Side-chain swaps in a nanobody against a HigA antidote protein

The target is a bacterial addiction module antidote protein of the HigA family: MARKELAPVHPGEILLEEYLKPLNISQNKLGRDLGVPAQRINDIIKGKRSITVDTALRLARYFRTTPLFWLNLQTRYDLEMAEETRLVEKIKREVRLAS

The starting binder is this nanobody, numbered sequentially along its chain: EVQLVESGGGLVQPGGSLRLSCAASGFDFVVYSMSWVRQAPGKGLEWVAVIDGFGERIDYVDSVKGRFTISRDNAKKSLYLQMNSLRAEDTAVYYCARQRPGGPPGVENIDVRGQGTLVTVSS

Modelled complex:
């Protein structure tokens, strides 16, 4: 399966490209409106910081999503990264099936 | 390129059923709420149903509640509409539609629409 167009997408990329840019909201404005430091927003957008429950709740209220939408995107990213880094293969070697 | 391709329309008698399908490509399907909208002859677009990316929020126009079921399969990048107990007034071209994030669902907040599939409910 060709993966280049399907590389794992961090939820920060979705926040930037599908929410902030189309709505013309800057990272600084988002930080102010969410009541969080702008650096947190920047780190999430750059893929350096995960979306926590606290951040998901704030984004959900602000953008009228569910909190689980953001958490599911983060979980999807984390699992896809585990596939990319061969963590799944390591675990298959280390962990026996329940019997 | 973003594409939505509907199928499954046809001629059906009142009280009958049809299942519409929509194949999506060219975008991260799960990120978007998806809708079915329809256009009856001589009328404007009417929003019919919406489902969010992970299937947590689903809503319908009152006239189809209890008869229509929207669903999605994110692994197949497909959207569905099961239509039961069809009536003559359900006759329309049905469109698969992608909802713009950050806004309320509805015909005003669609950014991509397919070419449609015709459903005719007639004796």
């Amino acid at each position: 399966m060709a993966r280049k167009e399907l590389a794992p997408v961090h939820p920060g990329e979705i926040l930037l490209e599908e929410y902030l840019k189309p709505l013309n909201i800057s990272q600084n404005k988002l930080g102010r409106d969410l009541g969080v430091p702008a650096q947190r927003i920047n780190d999430i957008i750059k893929g350096k910081r995960s979306i926590t429950v606290d951040t998901a709740l704030r984004l959900a209220r602000y953008f009228r999503t569910t909190p689980l939408f953001w958490l599911n995107l983060q979980t999807r990213y984390d699992l896809e990264m585990a596939e990319e880094t061969r963590l799944v293969e390591k675990i298959k070697r280390e962990v026996r099936l329940a019997s | 390129e973003v594409q939505l391709v509907e199928s499954g329309g046809g001629l059906v008698q009142p009280g009958g059923s049809l299942r519409l399908s929509c194949a999506a490509s060219g975008f991260d399907f799960v990120v978007y709420s998806m809708s079915w909208v329809r256009q009856a002859p001589g009328k404007g677009l009417e929003w019919v149903a919406v489902i969010d990316g992970f299937g947590e929020r689903i809503d319908y126009v009152d006239s189809v509640k209890g008869r229509f079921t929207i669903s999605r399969d994110n692994a197949k990048k497909s959207l569905y509409l099961q239509m039961n107990s069809l009536r003559a007034e359900d006759t329309a071209v049905y469109y698969c539609a992608r909802q713009r994030p950050g806004g309320p669902p509805g015909v005003e907040n669609i950014d991509v629409r397919g070419q449609g599939t015709l459903v005719t409910v007639s004796s």

Every structure and change in binding described here is a computational prediction, not an observation.

Does V30Y, in the binder's CDR1, reduce its affinity for the target?

Result: Yes, predicted affinity decreases, and the starting design remains the incumbent, the best so far. V30 only grazes the target's F69, L73 and R76. With tyrosine there, the binder cannot be placed reliably on the target. The ring may be too bulky for this spot, but there are no dependable contacts to confirm it.

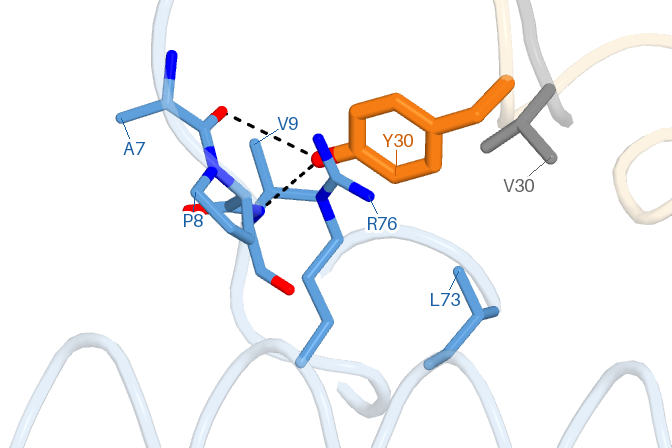
V30Y is shown with the old side chain in gray, the new one in orange, and target residues A7, P8, V9, L73 and R76 in blue. These views use one predicted model apiece and draw its polar contacts as dashes; the description keeps to bonds found in a majority of the models.

What happens to binding if we go with D28V, also in CDR1?

Result: Predicted binding gets much weaker, so D28 stays. Its carboxylate forms a salt bridge with the target's R76, which an uncharged valine cannot do. The variant has no trustworthy bound structure, but losing that charge pair is the likely cause.

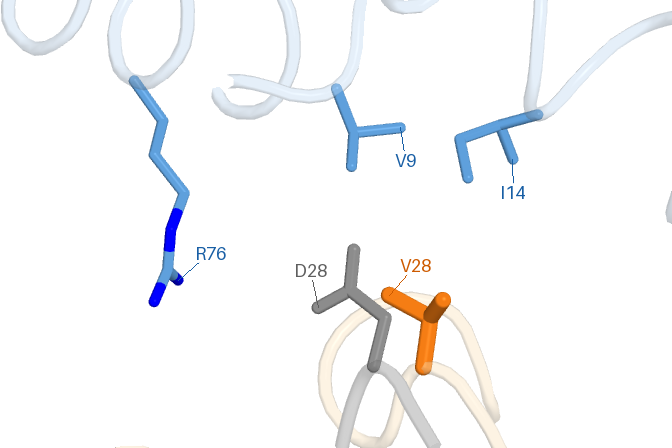
D28V is shown with target residues V9, I14 and R76.

What is the impact of the CDR2 swap F54Q on binding strength?

Result: Computed binding strength decreases sharply, and the swap is dropped. F54 rests against F69, N72 and L73 on a target helix, whereas the glutamine variant finds no convincing placement. A flexible, polar amide is probably a poor substitute for a flat ring on this largely nonpolar patch.

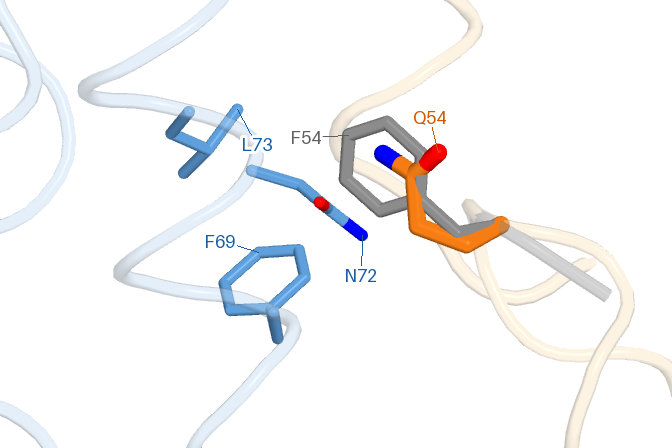
F54Q is shown with target residues F69, N72 and L73, the variant laid onto the earlier design's pose.

How would Y32F in CDR1, together with G55A in CDR2, change the binder's engagement with the target?

Result: The pair greatly strengthens predicted engagement, and this variant becomes the incumbent. Y32 hydrogen-bonds to the target's E18, while F32, lacking the hydroxyl, lies against the same residue. Binder position 55 makes no lasting contact as either glycine or alanine. The ring might sit better without its hydroxyl, or alanine might stiffen CDR2, but the swaps arrive together and neither can take the credit alone.

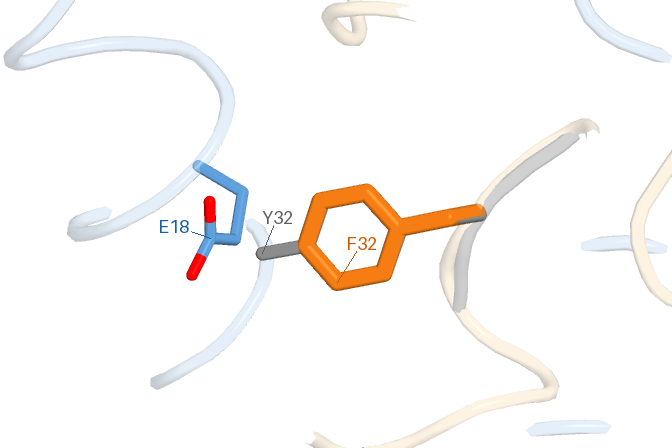
Y32F is shown with target residue E18.

Does E56M, in CDR2, reduce the new incumbent's affinity for the target?

Result: Yes, affinity is predicted to fall steeply, and E56 is kept. The glutamate hydrogen-bonds to the target's T66 and lies along T66 and L68. Methionine has similar reach but no carboxylate, and its variant yields no reliable pose. This suggests that the polar tip matters and that length alone is not enough.

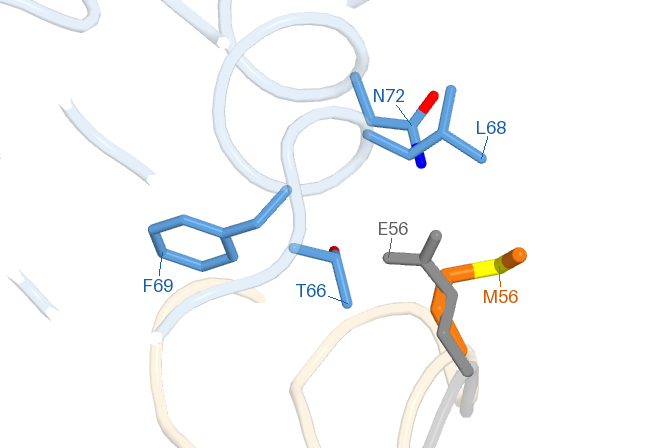
E56M is shown with target residues T66, L68, F69 and N72.

What happens to binding if we go with F54W in CDR2?

Result: Modelled binding gets much weaker, and the incumbent stands. Tryptophan keeps phenylalanine's contacts with the target's F69 and N72 and adds a hydrogen bond to the F69 backbone, but gives up the packing against L73. The larger ring probably fits the helix surface less well, and the new bond does not appear to compensate.

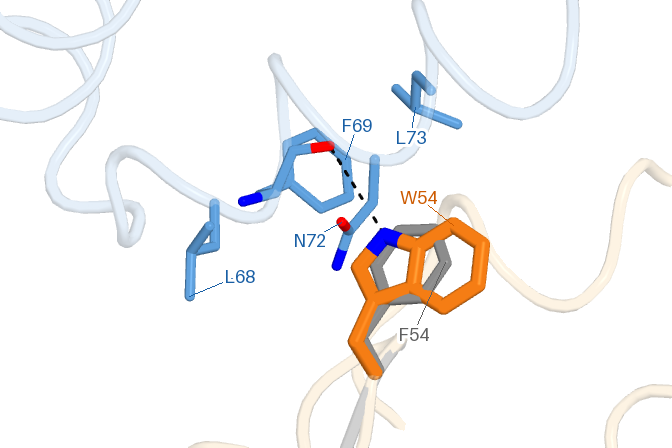
F54W is shown with target residues L68, F69, N72 and L73.

What impact does G103L, in CDR3, have on the binding strength of this binder?

Result: Predicted binding strength increases, and the new incumbent carries Y32F, G55A and G103L. G103 has no consistent contact with the target, whereas leucine settles against L23 on a target helix. The binder's neighboring P104 also gains packing against the target's R64. Pairing two leucines buries nonpolar surface, which plausibly explains the gain and may help seat the loop.

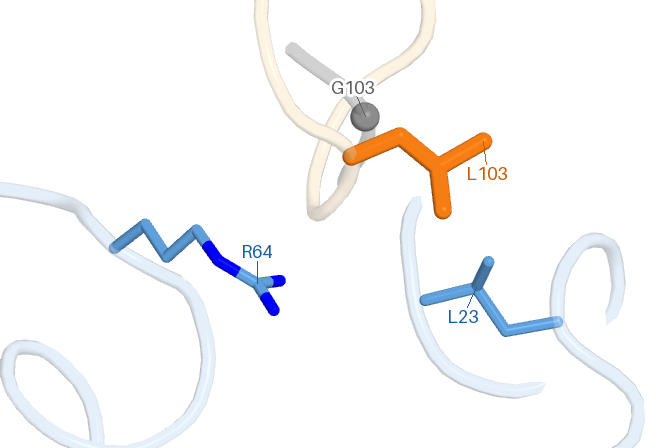
G103L is shown with target residues L23 and R64.

How would F32Y in CDR1 and L103G in CDR3 change the binder's engagement with the target?

Result: They greatly weaken computed engagement, so F32 and L103 stay. Y32 recovers its hydrogen bond to the target's E18, but glycine loses the contact with target L23, and the binder's P104 no longer rests on target R64. Only G55A now separates this variant from the start, so that swap alone cannot account for the incumbent's advantage. The loss cannot be cleanly divided between the two reversions.

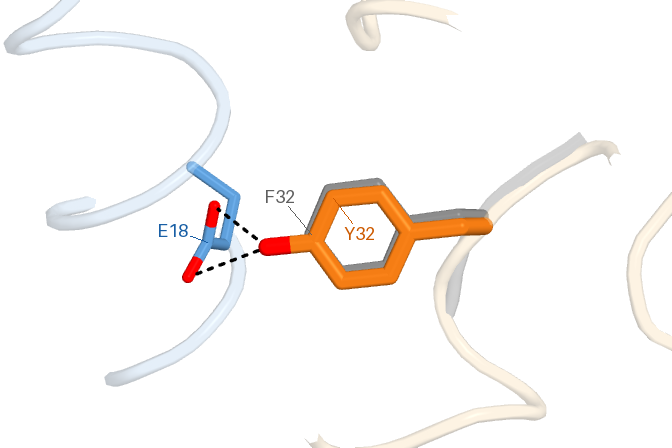
F32Y is shown with target residue E18.

Does G102I, in CDR3, reduce the binder's affinity for the target?

Result: Yes, expected affinity drops a great deal, and the swap is discarded. The backbone of G102 hydrogen-bonds to the target's R64. Isoleucine instead presses on the target's Y19 and L23, while the binder's L103 loses its hold on L23 and P104 its hold on R64. The added side chain seems to rearrange the loop, gaining contacts at its neighbors' expense.

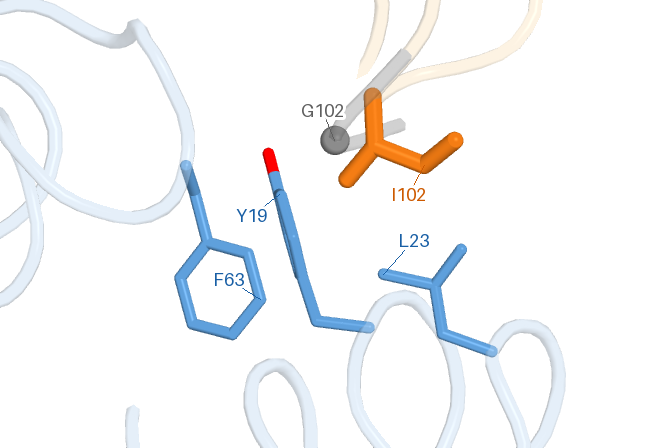
G102I is shown with target residues Y19, L23 and F63.

What happens to binding if we go with both D52S and R57D in CDR2?

Result: Binding is predicted to get much weaker, and neither swap is kept. In the incumbent, D52 just brushes T66, a target loop residue, while R57 lies against it. The variant's position on the target is uncertain. Replacing a long, positive side chain with a short, negative one could remove that packing, but D52 might also support the binder's loop, so either swap could be responsible.

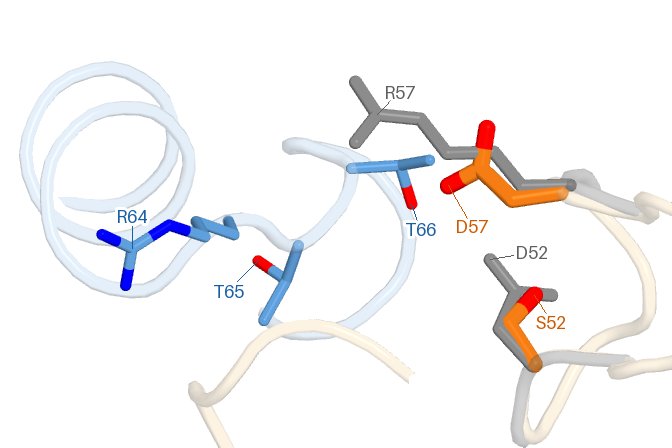
R57D and D52S are shown with target residues R64, T65 and T66, the variant laid onto the earlier design's pose.

What is the impact of the CDR2 swap E56V on binding strength?

Result: Modelled binding strength decreases greatly, leaving the incumbent in place. No dependable complex emerges, but valine cannot reproduce glutamate's side-chain hydrogen bond to the target's T66 and may be too short to reach L68. Both a long and a short nonpolar replacement fare badly, which points to the carboxylate as the useful feature.

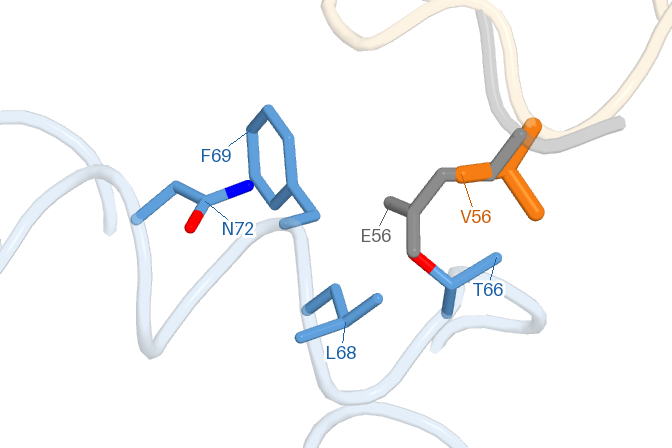
E56V is shown with target residues T66, L68, F69 and N72.

How would G102F, in CDR3, change the binder's engagement with the target?

Result: It weakens predicted engagement by a wide margin, and G102 stays. The ring lies against the target's Y19, L23 and F63, and the binder's V30 gains packing on target R76. Yet the backbone hydrogen bond to target R64 disappears, along with the contacts of the binder's L103 and P104. Isoleucine causes the same losses, so this loop arrangement probably depends on glycine's small size or backbone freedom.

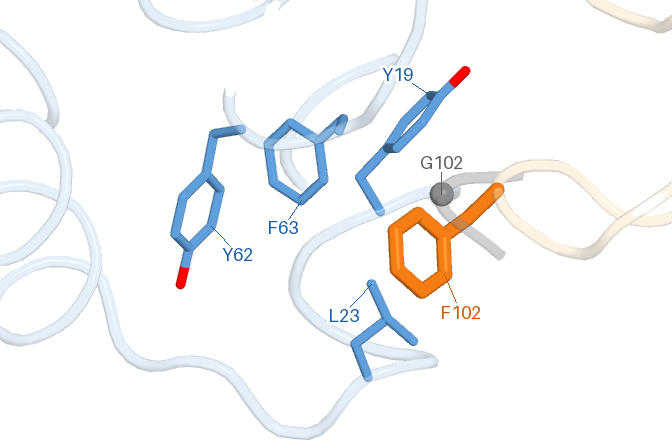
G102F is shown with target residues Y19, L23, Y62 and F63.

Does combining F32Y in CDR1 with P104G in CDR3 reduce the binder's affinity for the target?

Result: Yes, computed affinity decreases sharply, and the incumbent is unchanged. Tyrosine again trades packing on the target's E18 for a hydrogen bond, while glycine only skims the target's R64, where proline sat snugly. Losing proline may also loosen CDR3. Both variants that restore Y32 do poorly, which is consistent with a preference for phenylalanine, but each carries a second swap that could contribute.

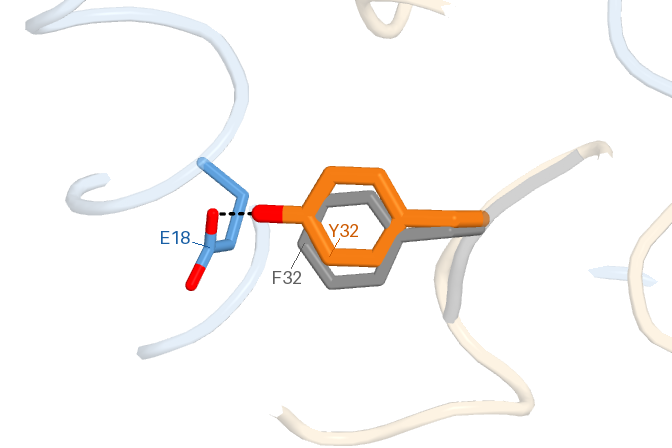
F32Y is shown beside the target's E18.

What happens to binding if we go with F54W in CDR2 plus P101H in CDR3?

Result: Expected binding gets far weaker, and both swaps are set aside. In the incumbent, F54 covers the target's F69, N72 and L73, and P101 nestles against its E18 and Y19. The variant cannot be positioned with confidence. Because F54W is already very costly alone, this outcome says little about histidine at binder position 101.

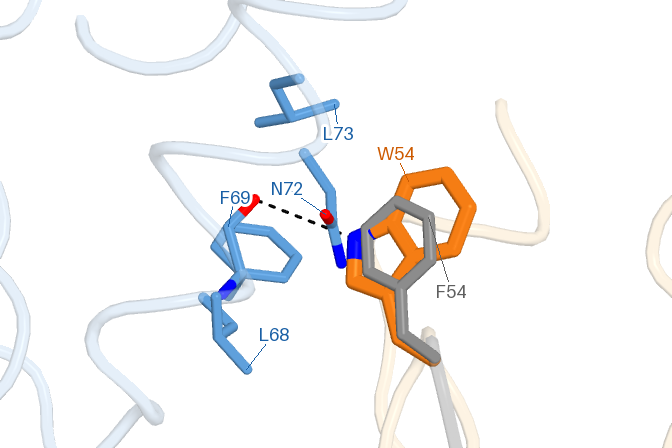
F54W is shown beside the target's L68, F69, N72 and L73.

What impact does V30Q, in CDR1, have on binding strength?

Result: Predicted binding strength falls steeply, so V30 is retained. Glutamine exchanges valine's faint contacts with the target's F69, L73 and R76 for a hydrogen bond to R76. That looks like a gain, so the contacts do not explain the outcome. Immobilizing a flexible amide and stripping away its water may cost more than the bond returns.

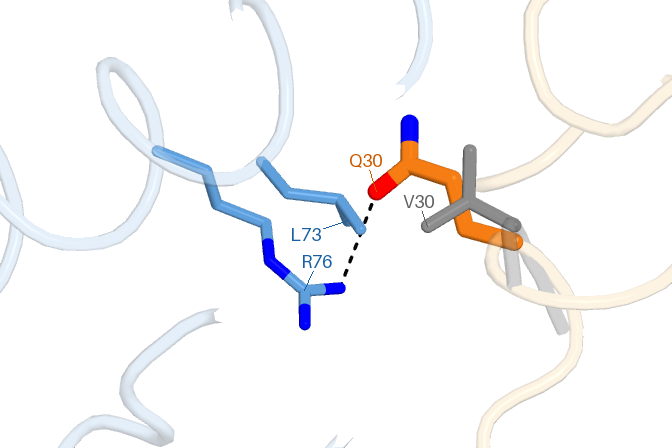
V30Q is shown with target residues L73 and R76.

How would V30M, at the same position, change the binder's engagement with the target?

Result: It greatly weakens modelled engagement, and the incumbent holds. Methionine lies against the target's R76, which valine hardly reaches, but again the closer contact brings no benefit. Since polar glutamine and nonpolar methionine both lose, length or flexibility is a likelier problem than polarity alone.

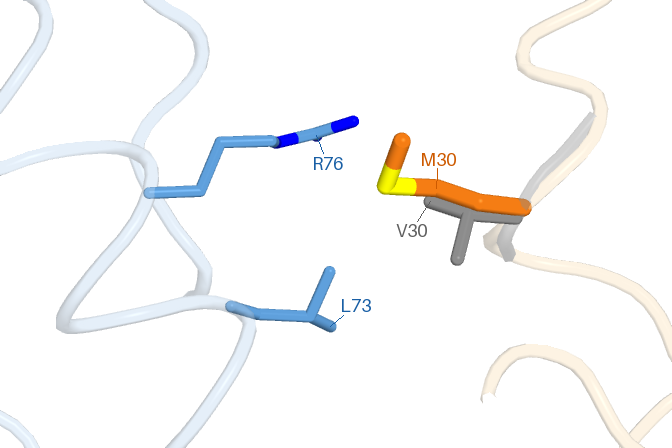
V30M is shown with target residues L73 and R76.

Does the CDR1 swap V30I reduce the binder's affinity for the target?

Result: Yes, predicted affinity decreases, though less than with glutamine or methionine, and valine stays. Isoleucine makes the same glancing contacts with the target's F69, L73 and R76, so these offer no explanation. Every replacement tried here is larger than valine, which suggests that a compact residue suits the position, although the penalty does not simply follow size.

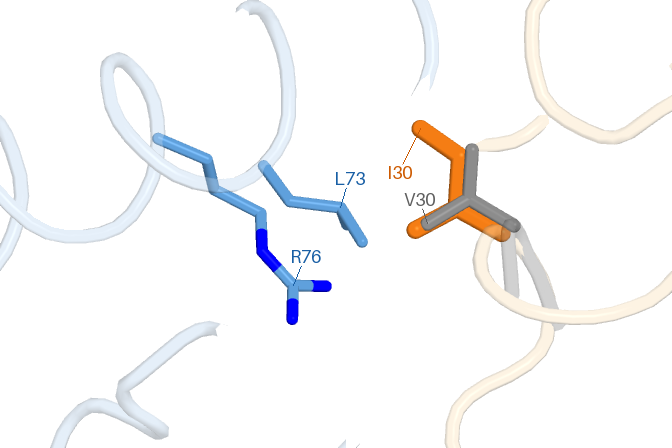
V30I is shown with target residues L73 and R76.

The best design overall carries Y32F, G55A and G103L. It is predicted to bind far better than the starting nanobody, and its interface is modelled with moderate confidence. Its sequence is: EVQLVESGGGLVQPGGSLRLSCAASGFDFVVFSMSWVRQAPGKGLEWVAVIDGFAERIDYVDSVKGRFTISRDNAKKSLYLQMNSLRAEDTAVYYCARQRPGLPPGVENIDVRGQGTLVTVSS

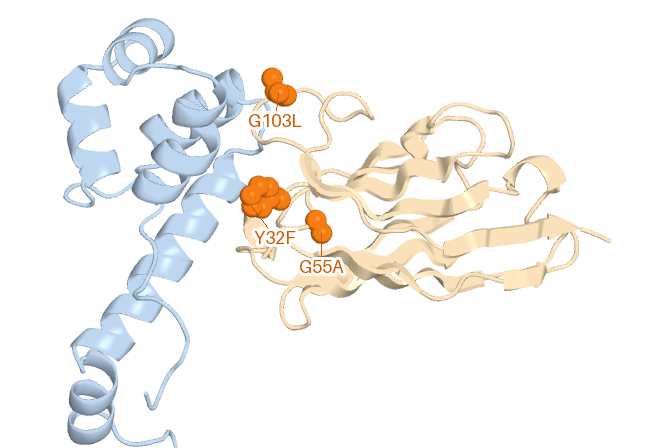
The whole final complex is shown with the target in pale blue, the binder in pale orange, and the side chains changed by Y32F, G55A and G103L as orange spheres.

For a binder to this target, the predictions favor a CDR1 with an acidic D28 to pair with the target's R76, a compact V30, and V31 against the target's I14. They also favor F32 against the target's E18, accompanied by A55 in CDR2, though the separate contributions of those two are unresolved.

In CDR2, the predictions favor phenylalanine at 54 on the target's F69, N72 and L73, and glutamate at 56 to hydrogen-bond with the target's T66, where the binder's R57 also rests. In CDR3, the favored arrangement has P101 against the target's E18 and Y19, glycine at 102 with its backbone bonded to target R64, a nonpolar leucine at 103 on target L23, and P104 against R64. The case for the binder's V31, R57, P101 and P104 rests mainly on their contacts, since none is swapped alone.

The changes to avoid in the binder, by these predictions, are nonpolar replacements for the acids at 28 and 56, larger side chains at 30, a polar amide or bigger ring at 54, and bulk at 102. An added hydrogen bond or patch of packing is no guarantee of improvement, and a new contact looks most promising when, as with L103, it leaves the existing ones intact.